# Reading a minibinder interface on a Curtobacterium glycosyltransferase

The target is D-inositol 3-phosphate glycosyltransferase from Curtobacterium, possibly just one domain of it.

Target sequence: MAQIVIVQPYVPVYRSALFSELGRRLRSNGHELVVLSGEPDGEQRERRDGVELADVRHRIFETRSVKIGPKTVRTAPGPSAWAAADVVVVELAAGAIYSYRALLGSTPTAVWGHVGSYVNRDSFTSRVLRRWQVRRADAVLAYTPSGGDIALSFGADPAKVSVLGNTSDTGALRRAVLAARERSEEEARAEIGVRDGPYFAVIGGLDASKRVDLFASTLDVLWERRSPARFVVAGRGHLEHLLEAAIRRKQVHLIGYAGTREKALLARVCIGVFNPGRVGLIAPESFALGLPIVTAEWAFHAPEFEYLRPGIDSLVADDSPEALAAALHELVTRPEEAVRLARAAESRADEYRLEEMVDRMQRSVEQLLRRSGPAPSR

The site is mostly helical, with nonpolar and aromatic side chains interspersed with arginines. A 66-residue minibinder meets it mainly through binder helices 1 and 3.

Starting binder: RDKKLMKLPEKVVKFEQNPDDKELIKEVIKEAEELIEEYKDDKKNEFAKEFAKEALKIAKKQQKKQ

The two are predicted to dock like this:
């Protein structure tokens, strides 16, 4: 009987299936998974949308905000929080205090993260710290192939590096898409409340990471050029007001939050996904949806952006409203091209399966368990 | 556990988040130098010594920019 502890700053809803399945598999081999996470912040706490994990013991570590001058610093767990663990998995991040505590302790330690700098501008300090974490770790669980390559460039032993293929429950999404195909396109449009297209889906929170200002500018260019391109927006956020003109002129239709079922209806109705901001898990989801992503060449995409094959299963335009508008308009005026991209995206629907990600995580942590004797002091 | 060993990472994380804080830079340098000297002959803590050396390097580089 062994205990594996995974320490995370926060458990988002999309991780619930991963941890539940990993916990189930580890338990079937006589092991226990414990997830140790921080408290939701003030706004998240008010929503009470915390994740309840099946088959997994989930403990929340208490975080306290302590003012140091003008800055607020959160407390973090120390080695006592995983004292019974035979393996601990911590965040690969320069700012994660608990990760250094684990790596400087005696428990076999895996680090799990991007490895590279994707969503923020990198710094020399951050890179040096991440490199040290990679070199010290007993295993490195990289999100994507490029993260794995960076771990090797940092000097990691290849035997310790696993590329997980970071994803969500794309299998559930794919099943919903196939079920929605039993409905006519007309029926799906009626349920969404839209008329004949063509439509692009915009999925996700309407915040800065989505670049709603760029979306609004792109909408204005399409409108000025009399493009028939229209949009179904599945998401909410404080920047929604930037879309008011497009909504009023019926260029944009809002449907609010979209779960798996609503995304599947969008796949029945839309010819692509427009993503003017950060591309992350929408990349493997676009394959399950069978919808090509149209996005911008931009420095701050998440690691999963690398899954896309521009020109084959997606379009990556220059980072401007004019270039994005041109790419969108091309797909509405050349339906054979839209179909070609969609077929290529759909051909990859099974490529980033949650079960394979879980399998890779399981193998890495179980490999650390098979190392001899009690956890070494290093 | 050696509590001094665990304190350096906390200082380094604060430094990474506040790279222009001249007092924090000095503290990281001092604590890194002390840890390197204290563990100079300690073969079991090679990764901790390496961490301290890296912390010293990045703090001194930032100090030079000041």
């Amino acid at each position: 009987m062994a205990q594996i502890v995974i320490v995370q700053p926060y458990v988002p809803v999309y991780r619930s299936a991963l941890f539940s399945e990993l916990g189930r598999r580890l338990r079937s081999n006589g092991h226990e998974l414990v997830v140790l996470s921080g408290e939701p912040d003030g706004e998240q706490r008010e929503r009470r949308d915390g994740v309840e994990l099946a088959d997994v013991r989930h403990r929340i570590f208490e975080t306290r905000s302590v003012k140091i001058g003008p800055k607020t610093v959160r407390t973090a767990p120390g080695p006592s929080a995983w004292a019974a663990a035979d393996v601990v998995v911590v965040e690969l991040a320069a700012g994660a205090i608990y990760s250094y505590r684990a790596l400087l302790g005696s428990t076999p330690t895996a680090v799990w993260g991007h490895v590279g700098s994707y969503v923020n501008r990198d710094s020399f300090t951050s890179r040096v710290l991440r490199r040290w974490q990679v070199r010290r770790a007993d295993a490195v669980l990289a999100y994507t192939p490029s993260g794995g390559d960076i771990a090797l460039s940092f000097g990691a032993d290849p035997a310790k590096v696993s590329v997980l293929g970071n994803t969500s429950d794309t299998g559930a999404l794919r099943r919903a898409v196939l079920a929605a195909r039993e409905r006519s396109e007309e029926e799906a449009r009626a349920e969404i409340g839209v008329r004949d297209g063509p439509y692009f889906a915009v999925i996700g929170g309407l915040d800065a990471s989505k670049r709603v200002d760029l979306f609004a500018s792109t909408l204005d260019v399409l409108w000025e050029r009399r493009s028939p391109a229209r949009f179904v927006v599945a998401g909410r956020g404080h920047l929604e007001h930037l879309l008011e003109a497009a909504i009023r002129r019926k260029q944009v239709h809002l449907i609010g939050y979209a779960g798996t079922r609503e995304k599947a209806l969008l796949a029945r109705v839309c010819i692509g996904v427009f993503n003017p901001g950060r591309v992350g898990l929408i990349a493997p989801e676009s394959f399950a949806l069978g919808l090509p992503i149209v996005t911008a060449e931009w420095a701050f995409h998440a690691p999963e952006f690398e899954y896309l094959r521009p020109g084959i299963d997606s379009l990556v335009a220059d980072d401007s409203p004019e270039a994005l508008a041109a790419a969108l308009h091309e797909l509405v005026t050349r339906p054979e091209e839209a179909v070609r991209l969609a077929r290529a995206a759909e051909s990859r629907a099974d490529e980033y399966r949650l079960e394979e990600m879980v399998d890779r995580m399981q193998r890495s942590v179980e490999q650390l368990l098979r190392r001899s004797g009690p956890a070494p002091s290093r | 556990r050696d509590k001094k060993l665990m304190k350096l990472p906390e200082k380094v994380v604060k430094f990474e988040q506040n790279p222009d804080d001249k007092e924090l830079i000095k503290e990281v340098i001092k604590e890194a130098e002390e840890l390197i000297e204290e563990y100079k002959d300690d073969k079991k803590n090679e990764f901790a010594k390496e961490f301290a050396k890296e912390a010293l390097k990045i703090a001194k580089k930032q100090q030079k920019k000041q």

Every structure and binding outcome here comes from computation, and none from experiment. Each mutant is compared with the parent, the best design up to that point. Substitutions always refer to the binder.

## 1. p.Arg1Lys/p.Ala48Val

True or false: this mutant is predicted to outperform the parent.

Result: False; it falls far behind.

In the parent, loop residue Arg1 has no stable target contact, and Ala48 in helix 3 grazes target Leu104. The mutant cannot be placed reliably. Valine's branched side chain may suit the helix poorly, but the two effects cannot be separated.

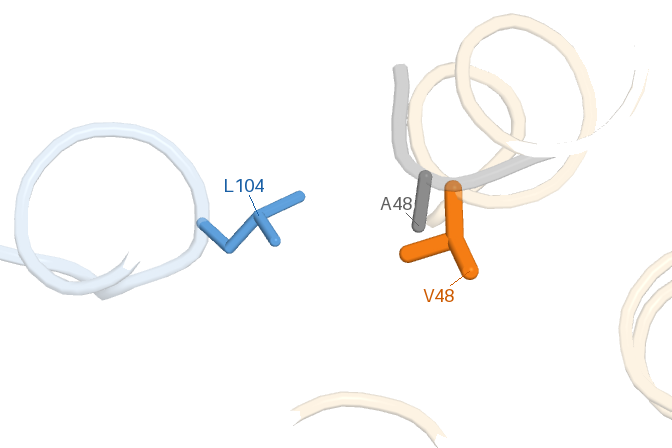
p.Ala48Val beside target Leu104, overlaid on the parent's pose, with the old side chain gray, the new one orange and target residues blue. Throughout, dashed lines are the polar contacts of just the one model drawn; a bond that most other predictions lack is treated as absent in the text.

## 2. p.Glu16Tyr

Should this count as a predicted gain of binding?

Result: Yes, a large one, and the mutant becomes the parent.

Glu16 in helix 1 lies against target Thr125 and Leu129. Tyrosine keeps both and adds Ala94, Gly95 and Ser126, while binder Met6 picks up target Tyr100. A broad ring probably covers this uncharged patch better than a carboxylate, which is costly to remove from water.

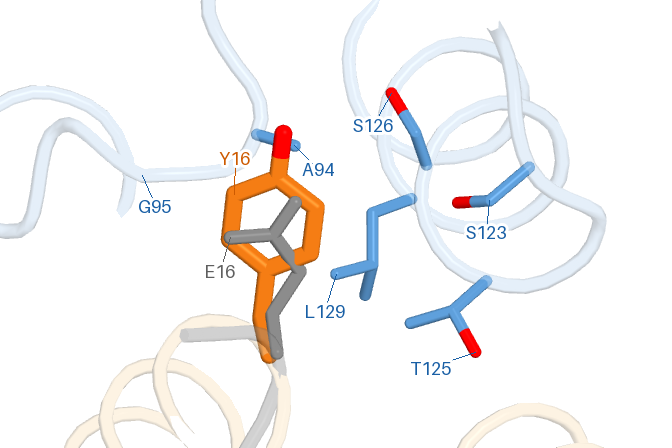
p.Glu16Tyr with target Ala94, Gly95, Thr125, Ser126 and Leu129.

## 3. p.Phe47Tyr/p.Lys60Glu

Is this mutant a predicted improvement?

Result: No, it is a long step backward.

In helix 3, Tyr47 retains phenylalanine's backbone hydrogen bond to target Trp132 and its packing against Arg136. Position 60 has no lasting target contact with either charge. Binder Tyr16 loses target Leu129, but these contacts do little to explain so large a drop.

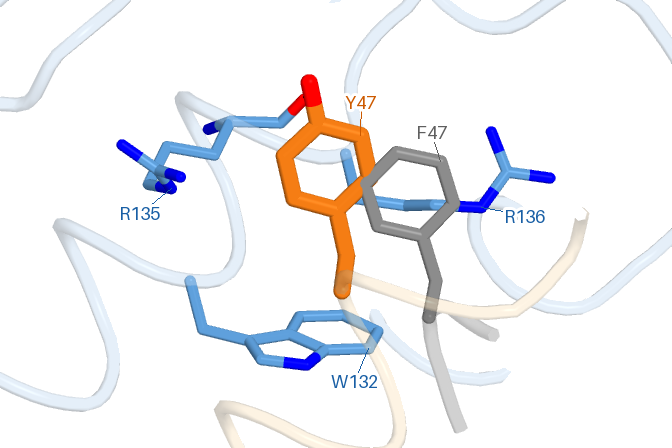
p.Phe47Tyr with target Trp132, Arg135 and Arg136.

## 4. p.Ile58Val

Pick the word for this mutant's predicted binding: stronger or weaker?

Result: Much weaker.

Ile58 in helix 3 nestles among target Phe124, Thr125, Val128 and Leu129. Valine, one carbon smaller, no longer reaches Leu129, and binder Met6 loses target Tyr100. This greasy patch seems to need isoleucine's extra reach.

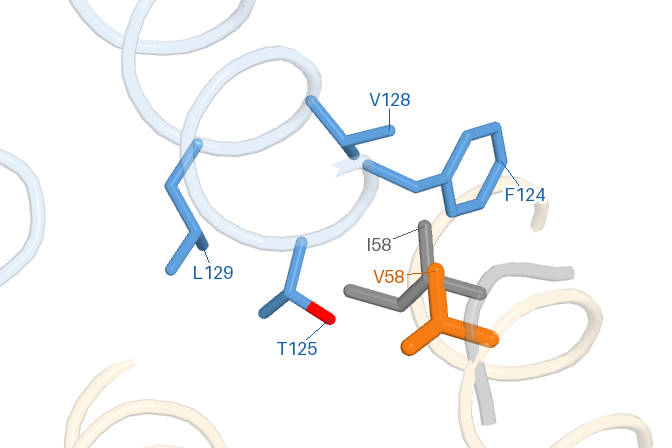
p.Ile58Val with target Phe124, Thr125, Val128 and Leu129.

## 5. p.Tyr16Lys

Does this substitution make the binder less effective in the prediction?

Result: Yes, far less effective.

Tyr16 spans the patch from target Ala94 to Leu129, whereas the lysine mutant has no dependable pose. Both charges tried here trail tyrosine, suggesting a preference for a broad, neutral side chain.

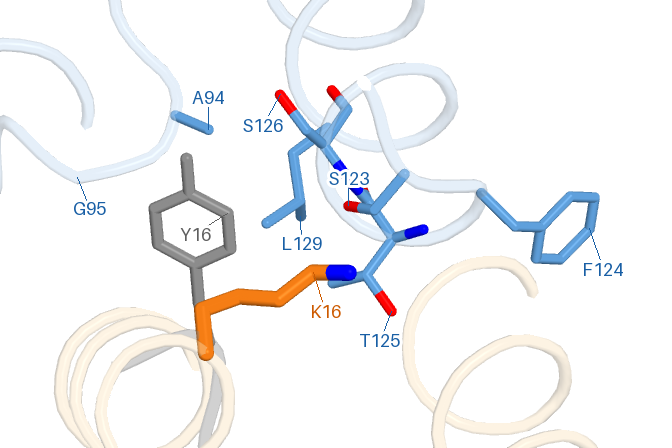
p.Tyr16Lys overlaid on the parent's pose, with target Ala94, Gly95, Thr125, Ser126 and Leu129.

## 6. p.Glu10Asp

True or false: this mutant is expected to bind better than the parent.

Result: False; it does far worse.

Glu10 in helix 1 leans on target Ile97 and forms a salt bridge with Arg101. With aspartate, the binder's position becomes uncertain. The charge is unchanged, so shorter reach or aspartate's lower helix propensity may be responsible.

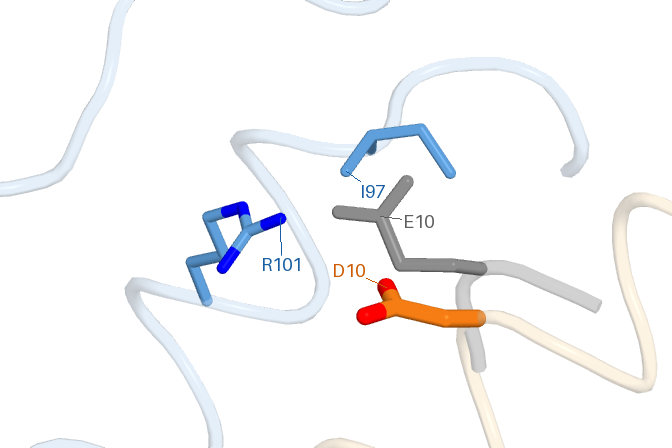
p.Glu10Asp with target Ile97 and Arg101.

## 7. p.Phe15Lys

Is this a gain-of-binding mutant in the prediction?

Result: No, it suffers a large loss.

Phenylalanine and lysine at this helix 1 position both just brush target Thr125, though binder Met6 loses target Tyr100. Direct contacts leave the loss unexplained; the ring might support the binder's own fold.

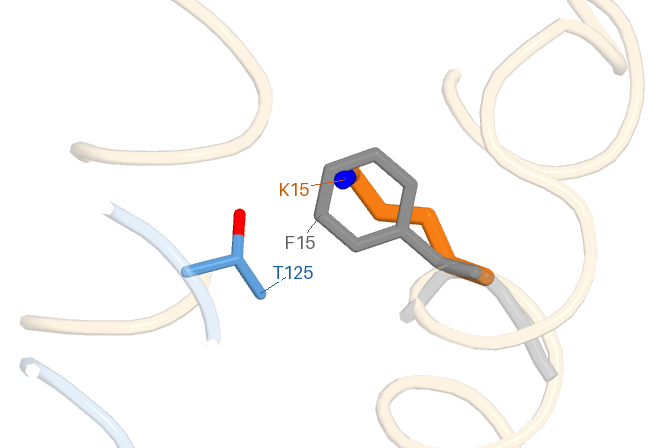
p.Phe15Lys with target Thr125.

## 8. p.Phe15Leu/p.Phe47Leu

Is this pair expected to improve on the parent?

Result: No, it is a major setback.

Leu15 gives up the light touch on target Thr125. Leu47 still meets target Arg136 but lacks the backbone hydrogen bond to Trp132, and binder Met6 slips off target Tyr100. Both substitutions keep hydrophobicity while removing a ring, so shape may matter at either position.

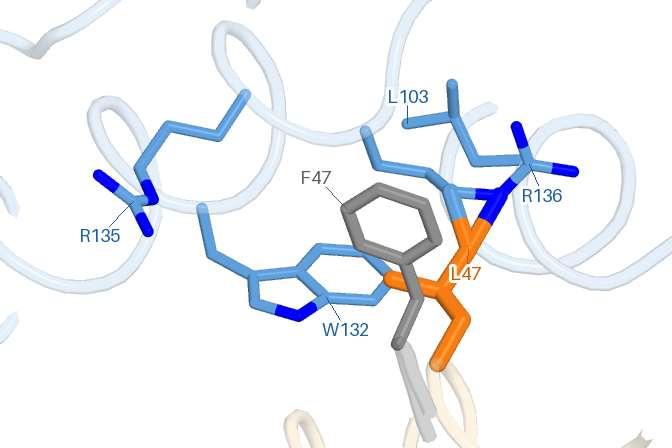
p.Phe47Leu with target Leu103, Trp132, Arg135 and Arg136.

## 9. p.Glu54Arg

Is the predicted binding stronger or weaker?

Result: Weaker, by a wide margin.

Glu54 in helix 3 rests on target Val128, near Arg131, its salt-bridge partner in the starting design. The arginine mutant yields no trustworthy placement, plausibly because it brings positive charge toward target Arg131 and Arg135.

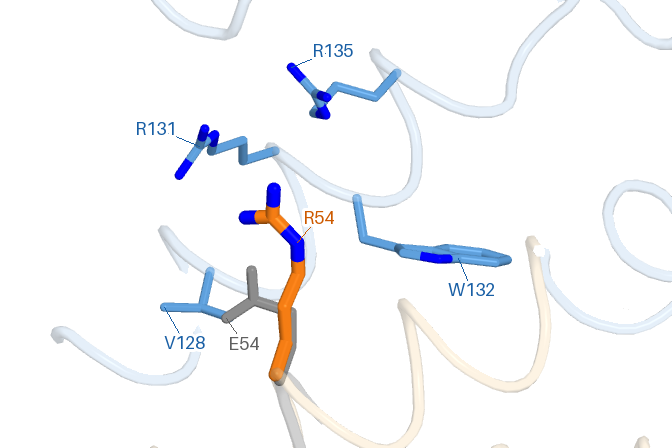
p.Glu54Arg overlaid on the parent's pose, with target Val128, Arg131, Trp132 and Arg135.

## 10. p.Phe47Leu/p.Glu50Pro

Do these substitutions reduce the binder's computed effectiveness?

Result: Yes, severely.

In the parent, Phe47 engages target Trp132 and Arg136, and Glu50 pairs with target Arg135. No convincing complex emerges for the mutant. Proline removes that charge and may disrupt helix 3, although Leu47 could share the blame.

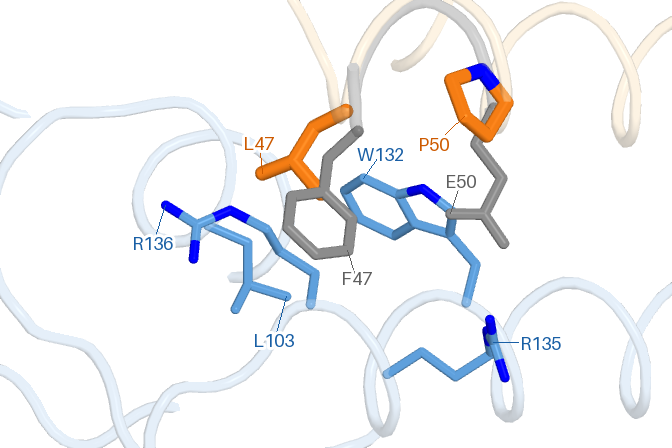
p.Phe47Leu/p.Glu50Pro overlaid on the parent's pose, with target Leu103, Trp132, Arg135 and Arg136.

## 11. p.Phe15Val/p.Phe47Tyr

True or false: the prediction puts this mutant ahead of the parent.

Result: False; it trails badly.

Val15 loses target Thr125, and Tyr47 keeps Arg136 but not the hydrogen bond to Trp132. The binder shifts, separating its Met6, Tyr16 and Ile58 from target Tyr100, Leu129 and Phe124, respectively. Neither substitution is tested alone, so the cause stays open.

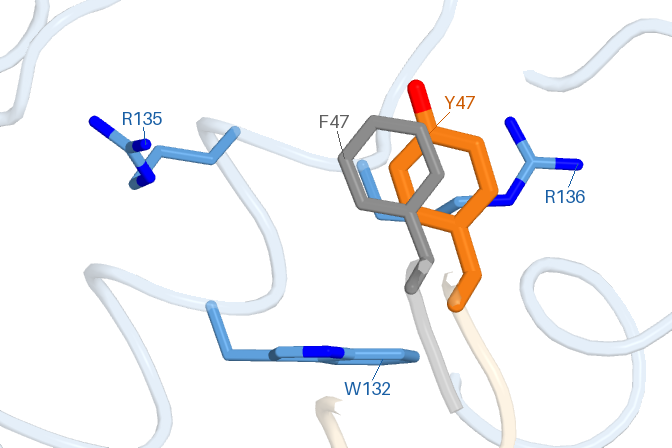
p.Phe47Tyr with target Trp132, Arg135 and Arg136.

## 12. p.Ala48Arg/p.Lys57Leu

Does this mutant gain predicted binding?

Result: Yes, it gains and becomes the parent.

In helix 3, Ala48 and Lys57 only skim target Leu104 and Phe124, respectively. Arg48 packs against Leu104 and hydrogen-bonds to its backbone, while Leu57 settles against Phe124. Binder Phe47 and Phe51 also gain Leu104, and Glu54 gains Trp132, though Met6 loses Tyr100 and Phe51 loses Leu129.

Arginine's reach and leucine's nonpolar surface could each help, as could removing a positive charge near target Arg131. The credit belongs to the pair.

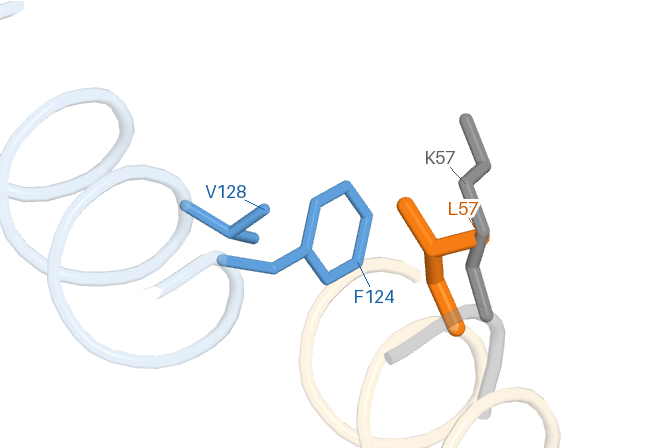
p.Lys57Leu with target Phe124 and Val128.

## 13. p.Leu5Lys/p.Val13Ala

Is this mutant modelled as an improvement over the parent?

Result: No, it is far worse.

In helix 1, Leu5 contacts target Leu104, and Val13 fits against Gly95, Ile97 and Tyr100. The mutant's pose is unresolved. Putting charge beside a leucine or shrinking a packed side chain could each weaken the modelled interface.

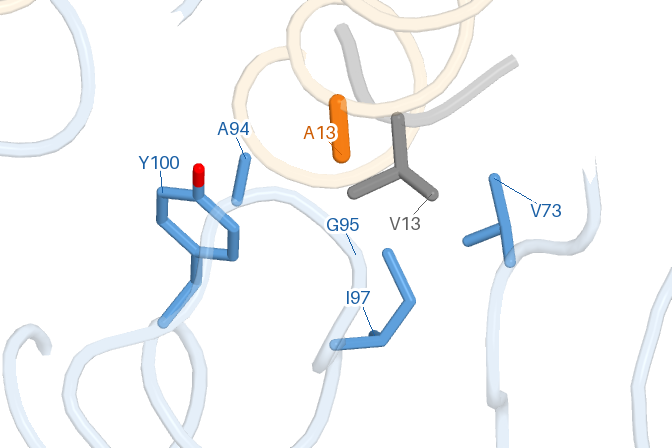
p.Val13Ala with target Val73, Ala94, Gly95, Ile97 and Tyr100.

## What the target asks of a binder

The best design carries p.Glu16Tyr/p.Ala48Arg/p.Lys57Leu. It is predicted to bind far better than the starting design, with a confidently modelled interface.

Final binder: RDKKLMKLPEKVVKFYQNPDDKELIKEVIKEAEELIEEYKDDKKNEFRKEFAKEALLIAKKQQKKQ

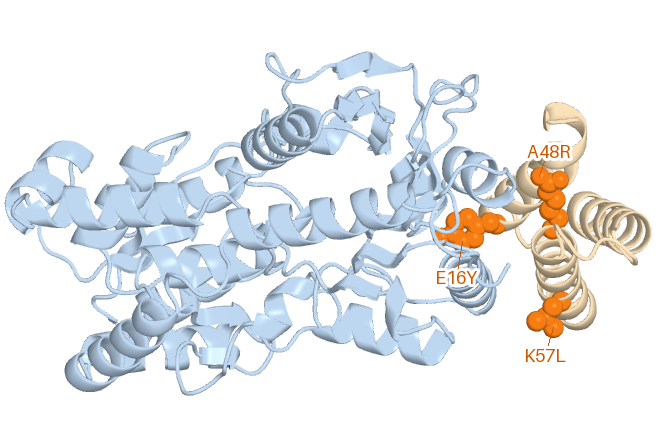
The final complex, with the target pale blue, the binder pale orange and side chains changed from the start as orange spheres.

On binder helix 1, the predictions favor an aromatic ring at 16, across target Ala94, Gly95, Thr125 and Ser126, and glutamate over aspartate at 10. Nonpolar residues at 5, 6, 9, 12 and 13 cover target Ile97, Tyr100, Leu104 and Leu129. Phe15 appears worth keeping despite its scant contact.

On helix 3, they favor isoleucine at 58 against the Phe124–Leu129 patch, glutamate at 54 facing target Arg131, and Arg48 together with Leu57, meeting target Leu104 and Phe124. Binder Phe47 and Phe51 supply rings around target Leu104 and Trp132.

The predictions disfavor charge at 16, lysine at 15, arginine at 54 and shorter side chains at 10 or 58. Replacing Phe47, putting proline at 50 and eroding the nonpolar contacts at 5 and 13 also look risky, though that evidence comes only from paired substitutions.